The target is a putative redox protein from Gammaproteobacteria, annotated as a regulator of disulfide bond formation. The sequence used may be one domain of it.

Target sequence: MSKDNANYDLDARNLRCPLPLLKTKMMLSSMKDREILKVVATDSGSYRDIPAFIKSSVHNLISVIFYEDTHEYEFLIEKKDIDNS

Starting nanobody (VHH): EVQLVESGGGLVQAGESLRLSCAASGSDDIILVMGWYRQPPGKQREGVAAINKLGRPSYAESVKGRFAISKANAKNTVYLQMNSLRPEDTAVYYCKVEMLFGDYWGQGTQVTVSS

Folding the sequences together gives this model.
Amino acid sequence: MSKDNANYDLDARNLRCPLPLLKTKMMLSSMKDREILKVVATDSGSYRDIPAFIKSSVHNLISVIFYEDTHEYEFLIEKKDIDNS
Amino acid sequence: EVQLVESGGGLVQAGESLRLSCAASGSDDIILVMGWYRQPPGKQREGVAAINKLGRPSYAESVKGRFAISKANAKNTVYLQMNSLRPEDTAVYYCKVEMLFGDYWGQGTQVTVSS
């Protein structure tokens, strides 16, 4: 909530697995290189599923934060185009 | 269930062209991204080109201006037109299809560019 430098926000609160992951995949597929996506989810399965997806992709997981007071998981993801070495 | 059929590889001389194709079948899932990766001899697999559902392509810097990715939505097929080939383009080329519910890889096709 305090640091919001994302180009896009995806509100996946109150969605059950696998919907937060699926919406994340859909957003990233249409985004441009280096754009930042912020995803907020409440389903605990997303804490495992979204980082796992990003690790198997070319994209960069900038941060994962759990907000204890709201029981929200926040993911900040950088879109990477295919190979930029 | 999901099947990716790659074709179009082979042996060519530097400066020549090849066209790769990859057809996806066996699923009703939504295709989000189709692309090509390559693994040069003794090196890690690297991305080459991808095209998203909206038709926006992206390319590795080493192939920009030489390679062109396109797709035929009615056939669930992605193409890679490889022009002005160089010996350093020699690799096994893999098709990758990202679907909403899963990601899939082709078996690979060899491209060899001789000087």
């Amino acid at each position: 909530m305090s640091k919001d430098n994302a180009n896009y926000d995806l509100d996946a609160r109150n969605l059950r697995c696998p919907l937060p992951l699926l919406k994340t995949k859909m957003m990233l597929s249409s985004m441009k290189d280096r754009e930042i996506l912020k995803v907020v989810a409440t389903d605990s399965g997303s804490y495992r599923d979204i980082p796992a997806f990003i690790k198997s992709s070319v994209h960069n997981l900038i941060s994962v934060i759990f907000y204890e007071d709201t029981h929200e998981y926040e993911f900040l993801i950088e879109k990477k185009d295919i190979d930029n070495s | 269930e999901v099947q990716l059929v790659e074709s179009g590889g082979g042996l060519v001389q530097a400066g020549e062209s090849l066209r790769l194709s990859c057809a996806a079948s066996g699923s009703d899932d939504i295709i989000l991204v189709m692309g090509w990766y390559r693994q040069p001899p003794g090196k890690q697999r690297e991305g080459v080109a991808a095209i998203n559902k909206l038709g926006r392509p992206s390319y590795a810097e080493s192939v920009k201006g030489r390679f062109a990715i396109s797709k035929a939505n009615a056939k669930n097929t992605v193409y890679l037109q490889m022009n002005s080939l160089r010996p350093e383009d020699t690799a096994v080329y893999y098709c990758k299809v990202e679907m909403l519910f899963g990601d899939y890889w082709g078996q690979g096709t060899q491209v060899t560019v001789s000087s």

The site was a helical face bearing the target's Leu22, Lys25, Met26, Ser29 and Ser30, together with a loop near its C-terminus containing Asp81 and Ile82. The nanobody met the helix with its three CDRs and the loop with CDR2 and the framework. Numbering runs sequentially along each chain and follows no antibody scheme.

All structures and binding outcomes here were predicted by computer, with a model scoring each interface, and none was measured. Each candidate added nanobody mutations to the baseline, the best design up to that point, and was compared with it.

## Candidate 1

L54Q/L100V/F101W increased predicted affinity and became the baseline. In CDR3, Trp101 kept the phenylalanine's contact with the target's Leu22 and also reached Pro18, a good partner for an aromatic ring. Val100 still lay against the target's Leu22 and Met26, though without the leucine's backbone hydrogen bond to Lys25. CDR2 position 54 only grazed the target's Ser30 either way. Wider nonpolar contact may explain the gain, but no mutation was tested alone.

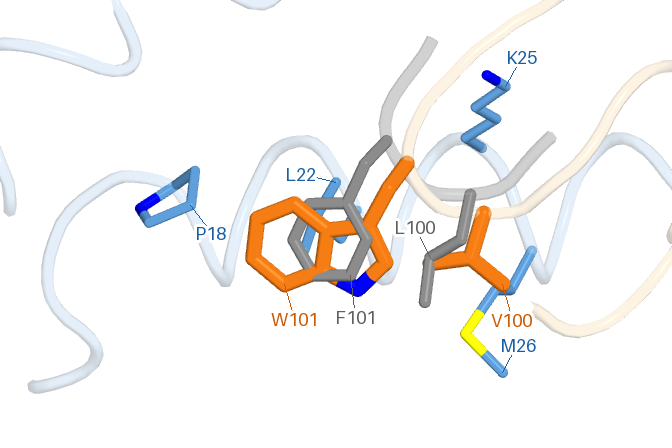
L100V/F101W beside the target's Pro18, Leu22, Lys25 and Met26, with old side chains gray, new ones orange and target residues blue. Throughout, dashed lines are the polar contacts of just the one model drawn; some don't hold up in repeat predictions, and the text doesn't count them.

## Candidate 2

With V33A/N52G, the modelled interface deteriorated sharply, and no reliable pose emerged. Both original residues had engaged the target's Ser29, Val33 in CDR1 by packing and Asn52 in CDR2 by a hydrogen bond to its backbone. Trimming both side chains plausibly left that part of the helix unsupported.

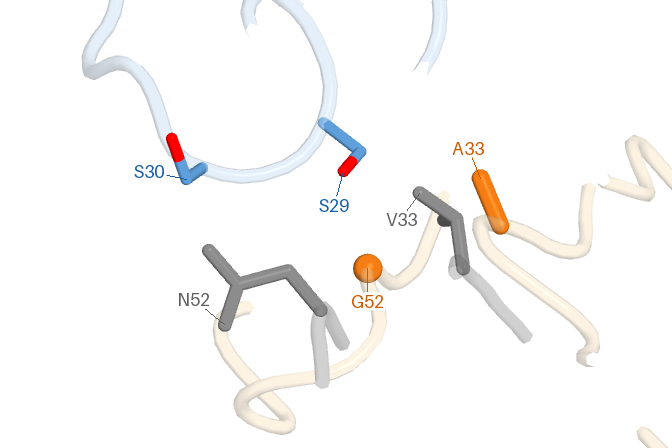
N52G/V33A shown with the target's Ser29 and Ser30.

## Candidate 3

L32K/V100Q/G102D was predicted to be very harmful. The nanobody's Leu32 had rested on the target's Lys25, Met26 and Ser29, and Val100 on Leu22 and Met26, while Gly102 hardly met Lys25. The model could not place this candidate with confidence. Charged and polar groups probably suited the largely nonpolar patch poorly, and the new lysine may have been repelled by the target's Lys25.

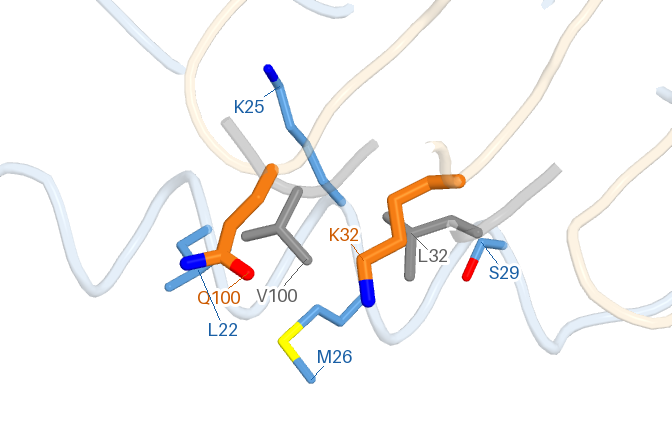
L32K/V100Q with the target's Leu22, Lys25, Met26 and Ser29.

## Candidate 4

A50G/Q54P/Y59K, all in CDR2, was far inferior by the score and gave no dependable complex. Ala50 had packed against the target's Ile82, whereas Gln54 and Tyr59 only brushed the target's Ser30 and Ile82, respectively. Such modest contacts hardly explain the drop. Glycine loosens a backbone and proline restricts it, so the loop's shape may have changed.

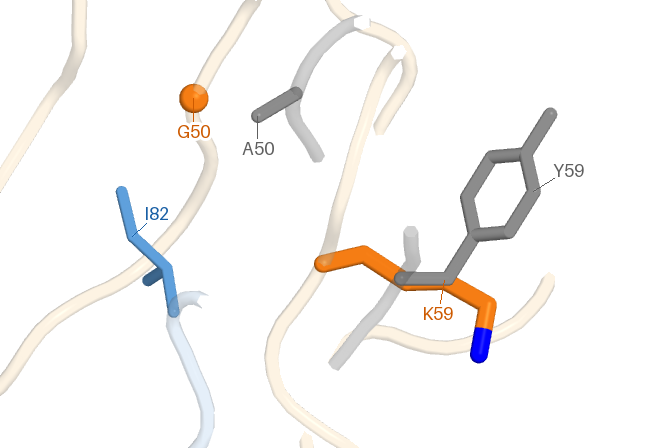
Y59K/A50G near the target's Ile82.

## Candidate 5

Predicted affinity decreased steeply with L32Y/M99T, and the binding pose became uncertain. Tyrosine may have been too bulky for the place Leu32 filled against the target's Lys25, Met26 and Ser29. Met99 in CDR3 had bonded to the target's Lys25 through its own backbone. Threonine could do the same in principle, though its branched side chain might have shifted the loop.

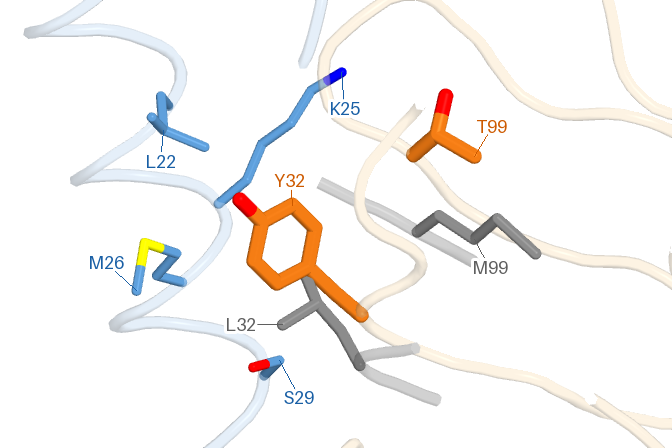
L32Y/M99T alongside the target's Leu22, Lys25, Met26 and Ser29.

## Candidate 6

R56L/W101F/G102T made the modelled interface deteriorate badly, leaving no trustworthy pose. Arg56 in CDR2 had lain along the target's Lys32, and leucine lacks its reach and hydrogen-bonding groups. Trp101, which had covered the target's Pro18 and Leu22, reverted to the starting residue, and threonine may have constrained CDR3 where Gly102 had allowed flexibility. Their separate effects could not be resolved.

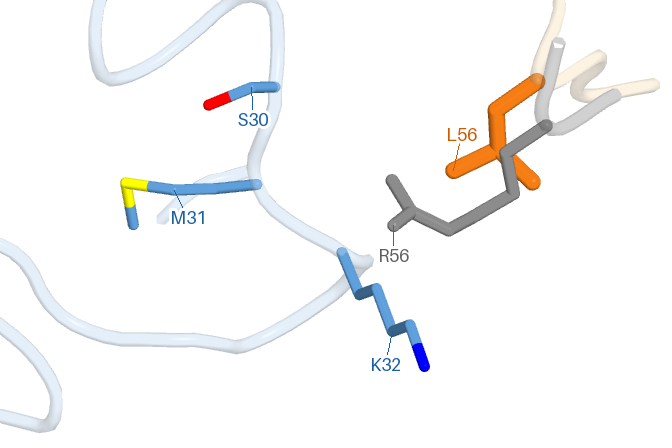
R56L beside the target's Ser30, Met31 and Lys32.

## Candidate 7

L32D/R56Y/M99E was predicted to be severely harmful, and the model settled on no convincing complex. Acids at 32 and 99 might seem to complement the target's Lys25. However, Leu32 had supplied nonpolar packing that extended to the target's Met26, and Met99 had bonded to Lys25 through its backbone, which needs no charged side chain. The nanobody also gave up Arg56, which had touched the target's Lys32.

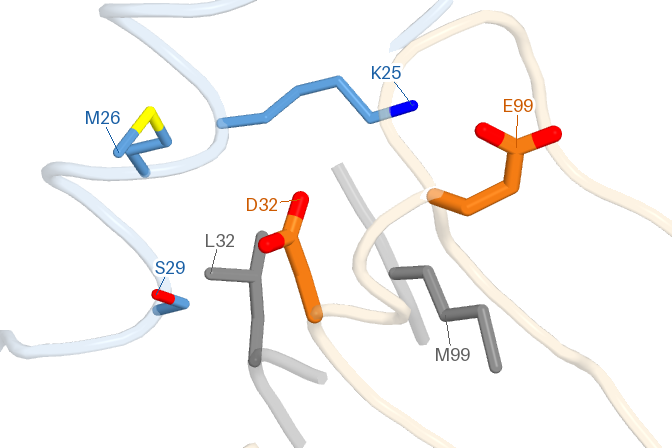
L32D/M99E with the target's Lys25, Met26 and Ser29.

## Candidate 8

R56I/Y59R was much inferior by the score, with no credible placement on the target. Tyr59 had made only glancing contact with the target's Ile82, so losing Arg56 from beside the target's Lys32 was the more obvious suspect. An arginine three positions along did not appear to compensate, and may have done harm itself.

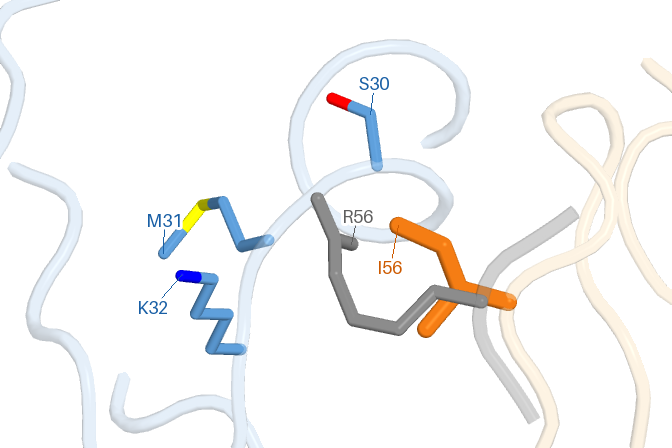
R56I near the target's Ser30, Met31 and Lys32.

## Candidate 9

N52S/G102E decreased predicted affinity. Ser52 scarcely reached the target's Ser29, and the asparagine's hydrogen bond to that backbone was gone, probably because serine is shorter. Glu102 stayed as marginal to the target's Lys25 as the glycine had been, forming no salt bridge. The nanobody's Leu32 also lost its packing on Lys25.

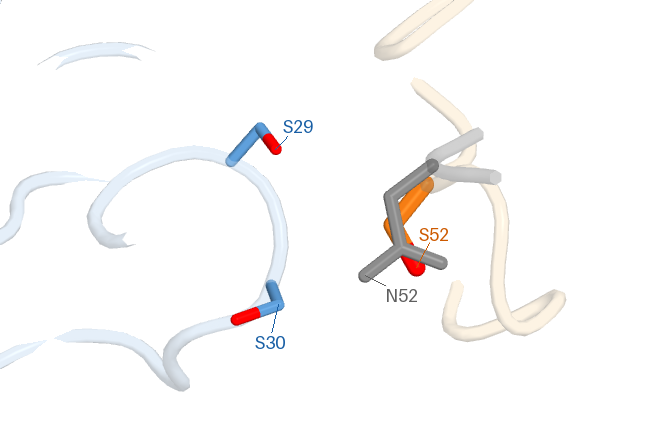
N52S next to the target's Ser29 and Ser30.

## Candidate 10

The modelled interface deteriorated greatly with K53I/V100L/W101F, and no pose could be trusted. Val100 and Trp101, which had covered the target's Pro18, Leu22 and Met26, both returned to residues the starting design had accommodated. That cast some suspicion on K53I in CDR2, but Lys53 had no stable target contact, so the contacts left the result unexplained.

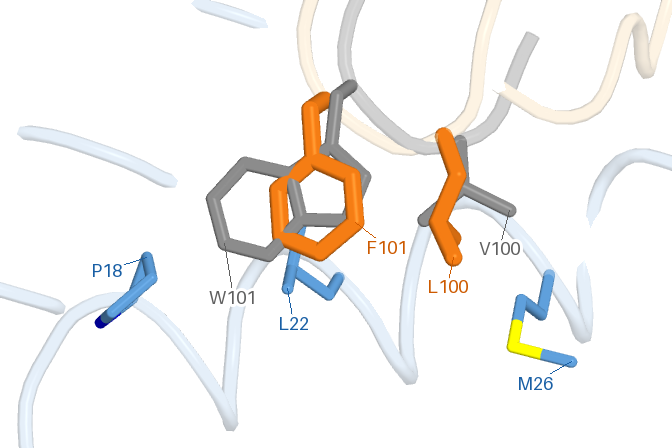
V100L/W101F with the target's Pro18, Leu22 and Met26.

## Candidate 11

N52E/V100E was predicted to be highly harmful and yielded no well-defined complex. Asn52 had hydrogen-bonded to the backbone of the target's Ser29, and glutamate cannot act as a donor the way an amide can. The other glutamate replaced a valine lying on the target's Leu22 and Met26, where burying a charge would likely be costly.

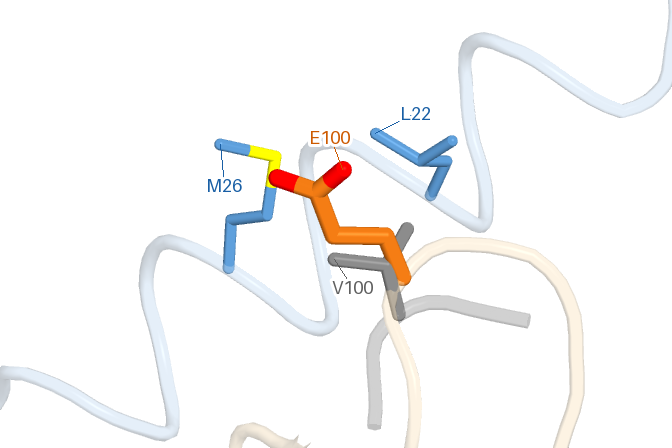
V100E beside the target's Leu22 and Met26.

## Candidate 12

L32I/S58D was superior by the score, and both mutations were carried forward. Ile32 held on to the target's Lys25 and Met26 but no longer touched Ser29. In CDR2, Ser58 had rested against the target's Asp81, while Asp58 packed on Ile82 and hydrogen-bonded to its backbone. That bond may have outweighed the like charge of nearby Asp81.

Contacts shifted elsewhere too. The nanobody's Ile30, Asn52 and Lys53 gained packing on the target's Leu22, Ser29 and Met26, respectively, while its Val33, Ala50 and Val100 lost theirs on Ser29, Ile82 and Met26. The benefit may therefore have come from a broader resettling.

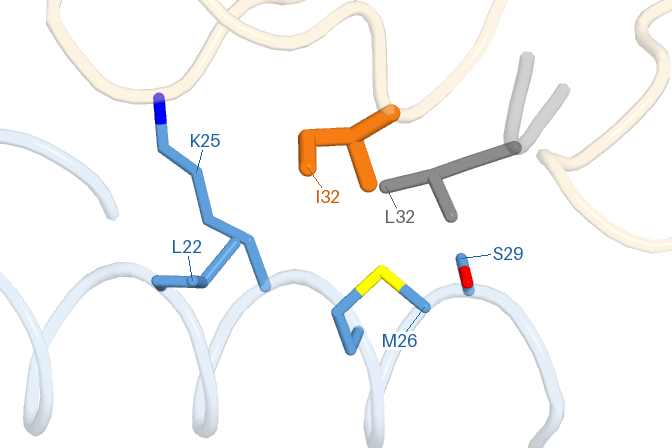
L32I with the target's Leu22, Lys25, Met26 and Ser29.

## Candidate 13

N52T/V100W/W101M brought a large decrease in predicted affinity. Thr52 lost the hydrogen bond to the target's Ser29 and only skimmed it. Val100 had packed on the target's Leu21 and Leu22 and formed a backbone hydrogen bond to Lys25, whereas the bulkier Trp100 lay on Leu19 and Leu22 without that bond. Met101 made no lasting contact, where tryptophan had covered the target's Cys17, Pro18 and Leu21.

The nanobody's Ile30, Tyr37 and Lys53 also lost packing. A new salt bridge from its Asp103 to the target's Lys25 and a hydrogen bond from its Lys96 to the backbone of the target's Ser56 apparently could not offset these losses.

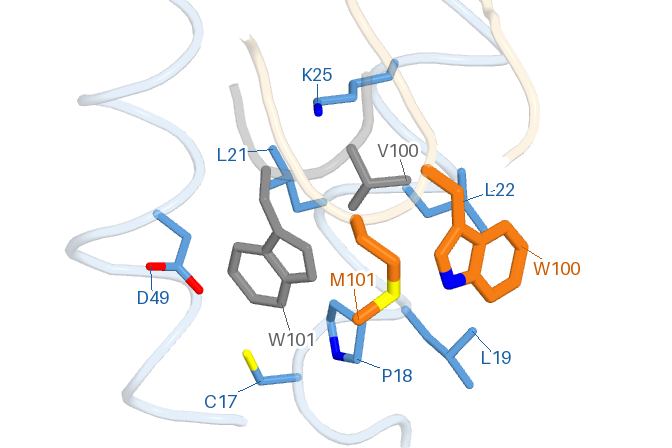
V100W/W101M among the target's Cys17, Pro18, Leu19, Leu21, Leu22, Lys25 and Asp49.

## Candidate 14

R56V/D58Y caused a major deterioration of the modelled interface, leaving the pose in doubt. In this baseline, Arg56 hydrogen-bonded to the backbone of the target's Ser30, and Asp58 to that of Ile82. Valine cannot make such a side-chain bond, and tyrosine was probably too large to mimic aspartate. Any relief of repulsion from the target's Asp81 was evidently not enough.

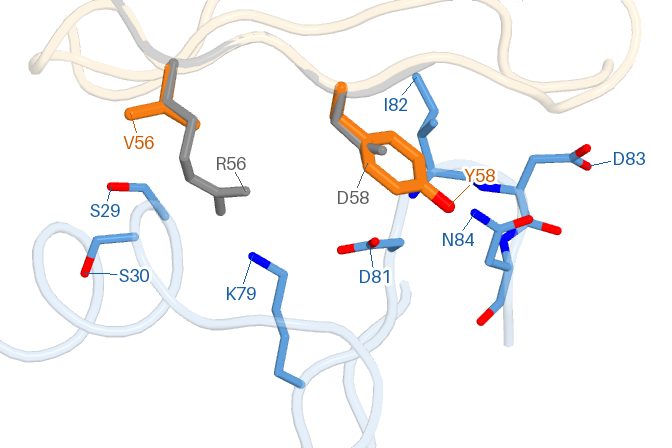
D58Y/R56V laid onto the earlier design's pose, with the target's Ser29, Ser30, Lys79 and Asp81 through Asn84.

## Candidate 15

Y59I/W101F was predicted to be helpful and became the new baseline. Ile59, like the tyrosine, was barely in contact with the target's Ile82. Phe101 kept the target's Pro18 but gave up Cys17 and Leu21, so these contacts did not account for the gain. W101F had also appeared in two much poorer candidates, which suggests that the accompanying mutations or the changed background mattered.

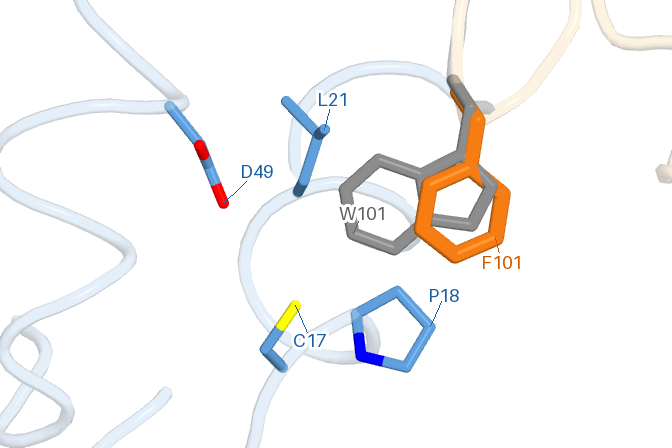
W101F beside the target's Cys17, Pro18, Leu21 and Asp49.

## Candidate 16

R56L/I59V/E98S was far inferior by the score. Leu56 merely brushed the target's Ser30, losing the arginine's hydrogen bond to its backbone. In CDR3, Glu98 had packed against the target's Lys25 and Phe53, which the shorter serine hardly reached. Position 59 remained peripheral to the target's Ile82, making the other two mutations the likelier causes.

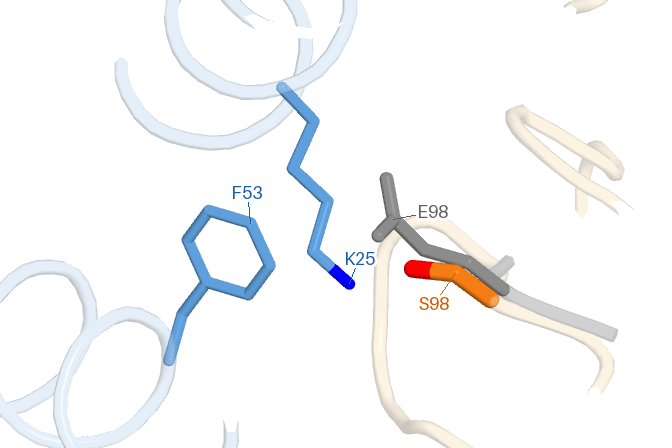
E98S with the target's Lys25 and Phe53.

## Final design

Candidate 15 was the best overall, carrying L32I/L54Q/S58D/Y59I/L100V relative to the start, with Phe101 restored. It was far superior to the starting design by the score, although its predicted interface was only moderately confident.

Final sequence: EVQLVESGGGLVQAGESLRLSCAASGSDDIIIVMGWYRQPPGKQREGVAAINKQGRPDIAESVKGRFAISKANAKNTVYLQMNSLRPEDTAVYYCKVEMVFGDYWGQGTQVTVSS

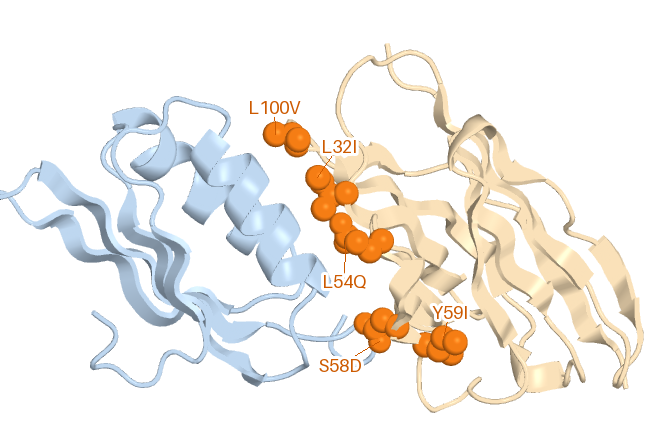
The whole final complex, with the target pale blue, the nanobody pale orange and side chains that differ from the start as orange spheres.

## What the target wants

Since mutations always came in groups, preferences at single positions are inferences. On the helical face, the predictions favored aliphatic residues at nanobody positions 32 and 100: isoleucine against the target's Lys25 and Met26, and valine against Leu22. They also favored an aromatic ring at 101 on the target's Pro18. Long side chains supplied further packing, Lys53 on the target's Met26 and Glu98 on its Lys25 and Phe53, while the backbone of CDR3 positions 99 and 100 bonded to Lys25.

In CDR2, the predictions favored polar side chains able to reach the target's backbone: Asn52 to Ser29, Arg56 to Ser30 and Asp58 to Ile82. Framework residues completed the hold on the target's C-terminal loop, with Tyr37 packing on Ile82 and Ser85, and the backbones of Gly47 and Glu61 bonding to Ser85 and Asp83, respectively.

The predictions argued against replacing Asn52 or Arg56, since every candidate that did so fell behind, and against charged, polar or large aromatic side chains at 32 and 100. Extra acids near the target's Lys25 brought no evident benefit, whereas like charges at the target's acidic loop were tolerated alongside backbone hydrogen bonds.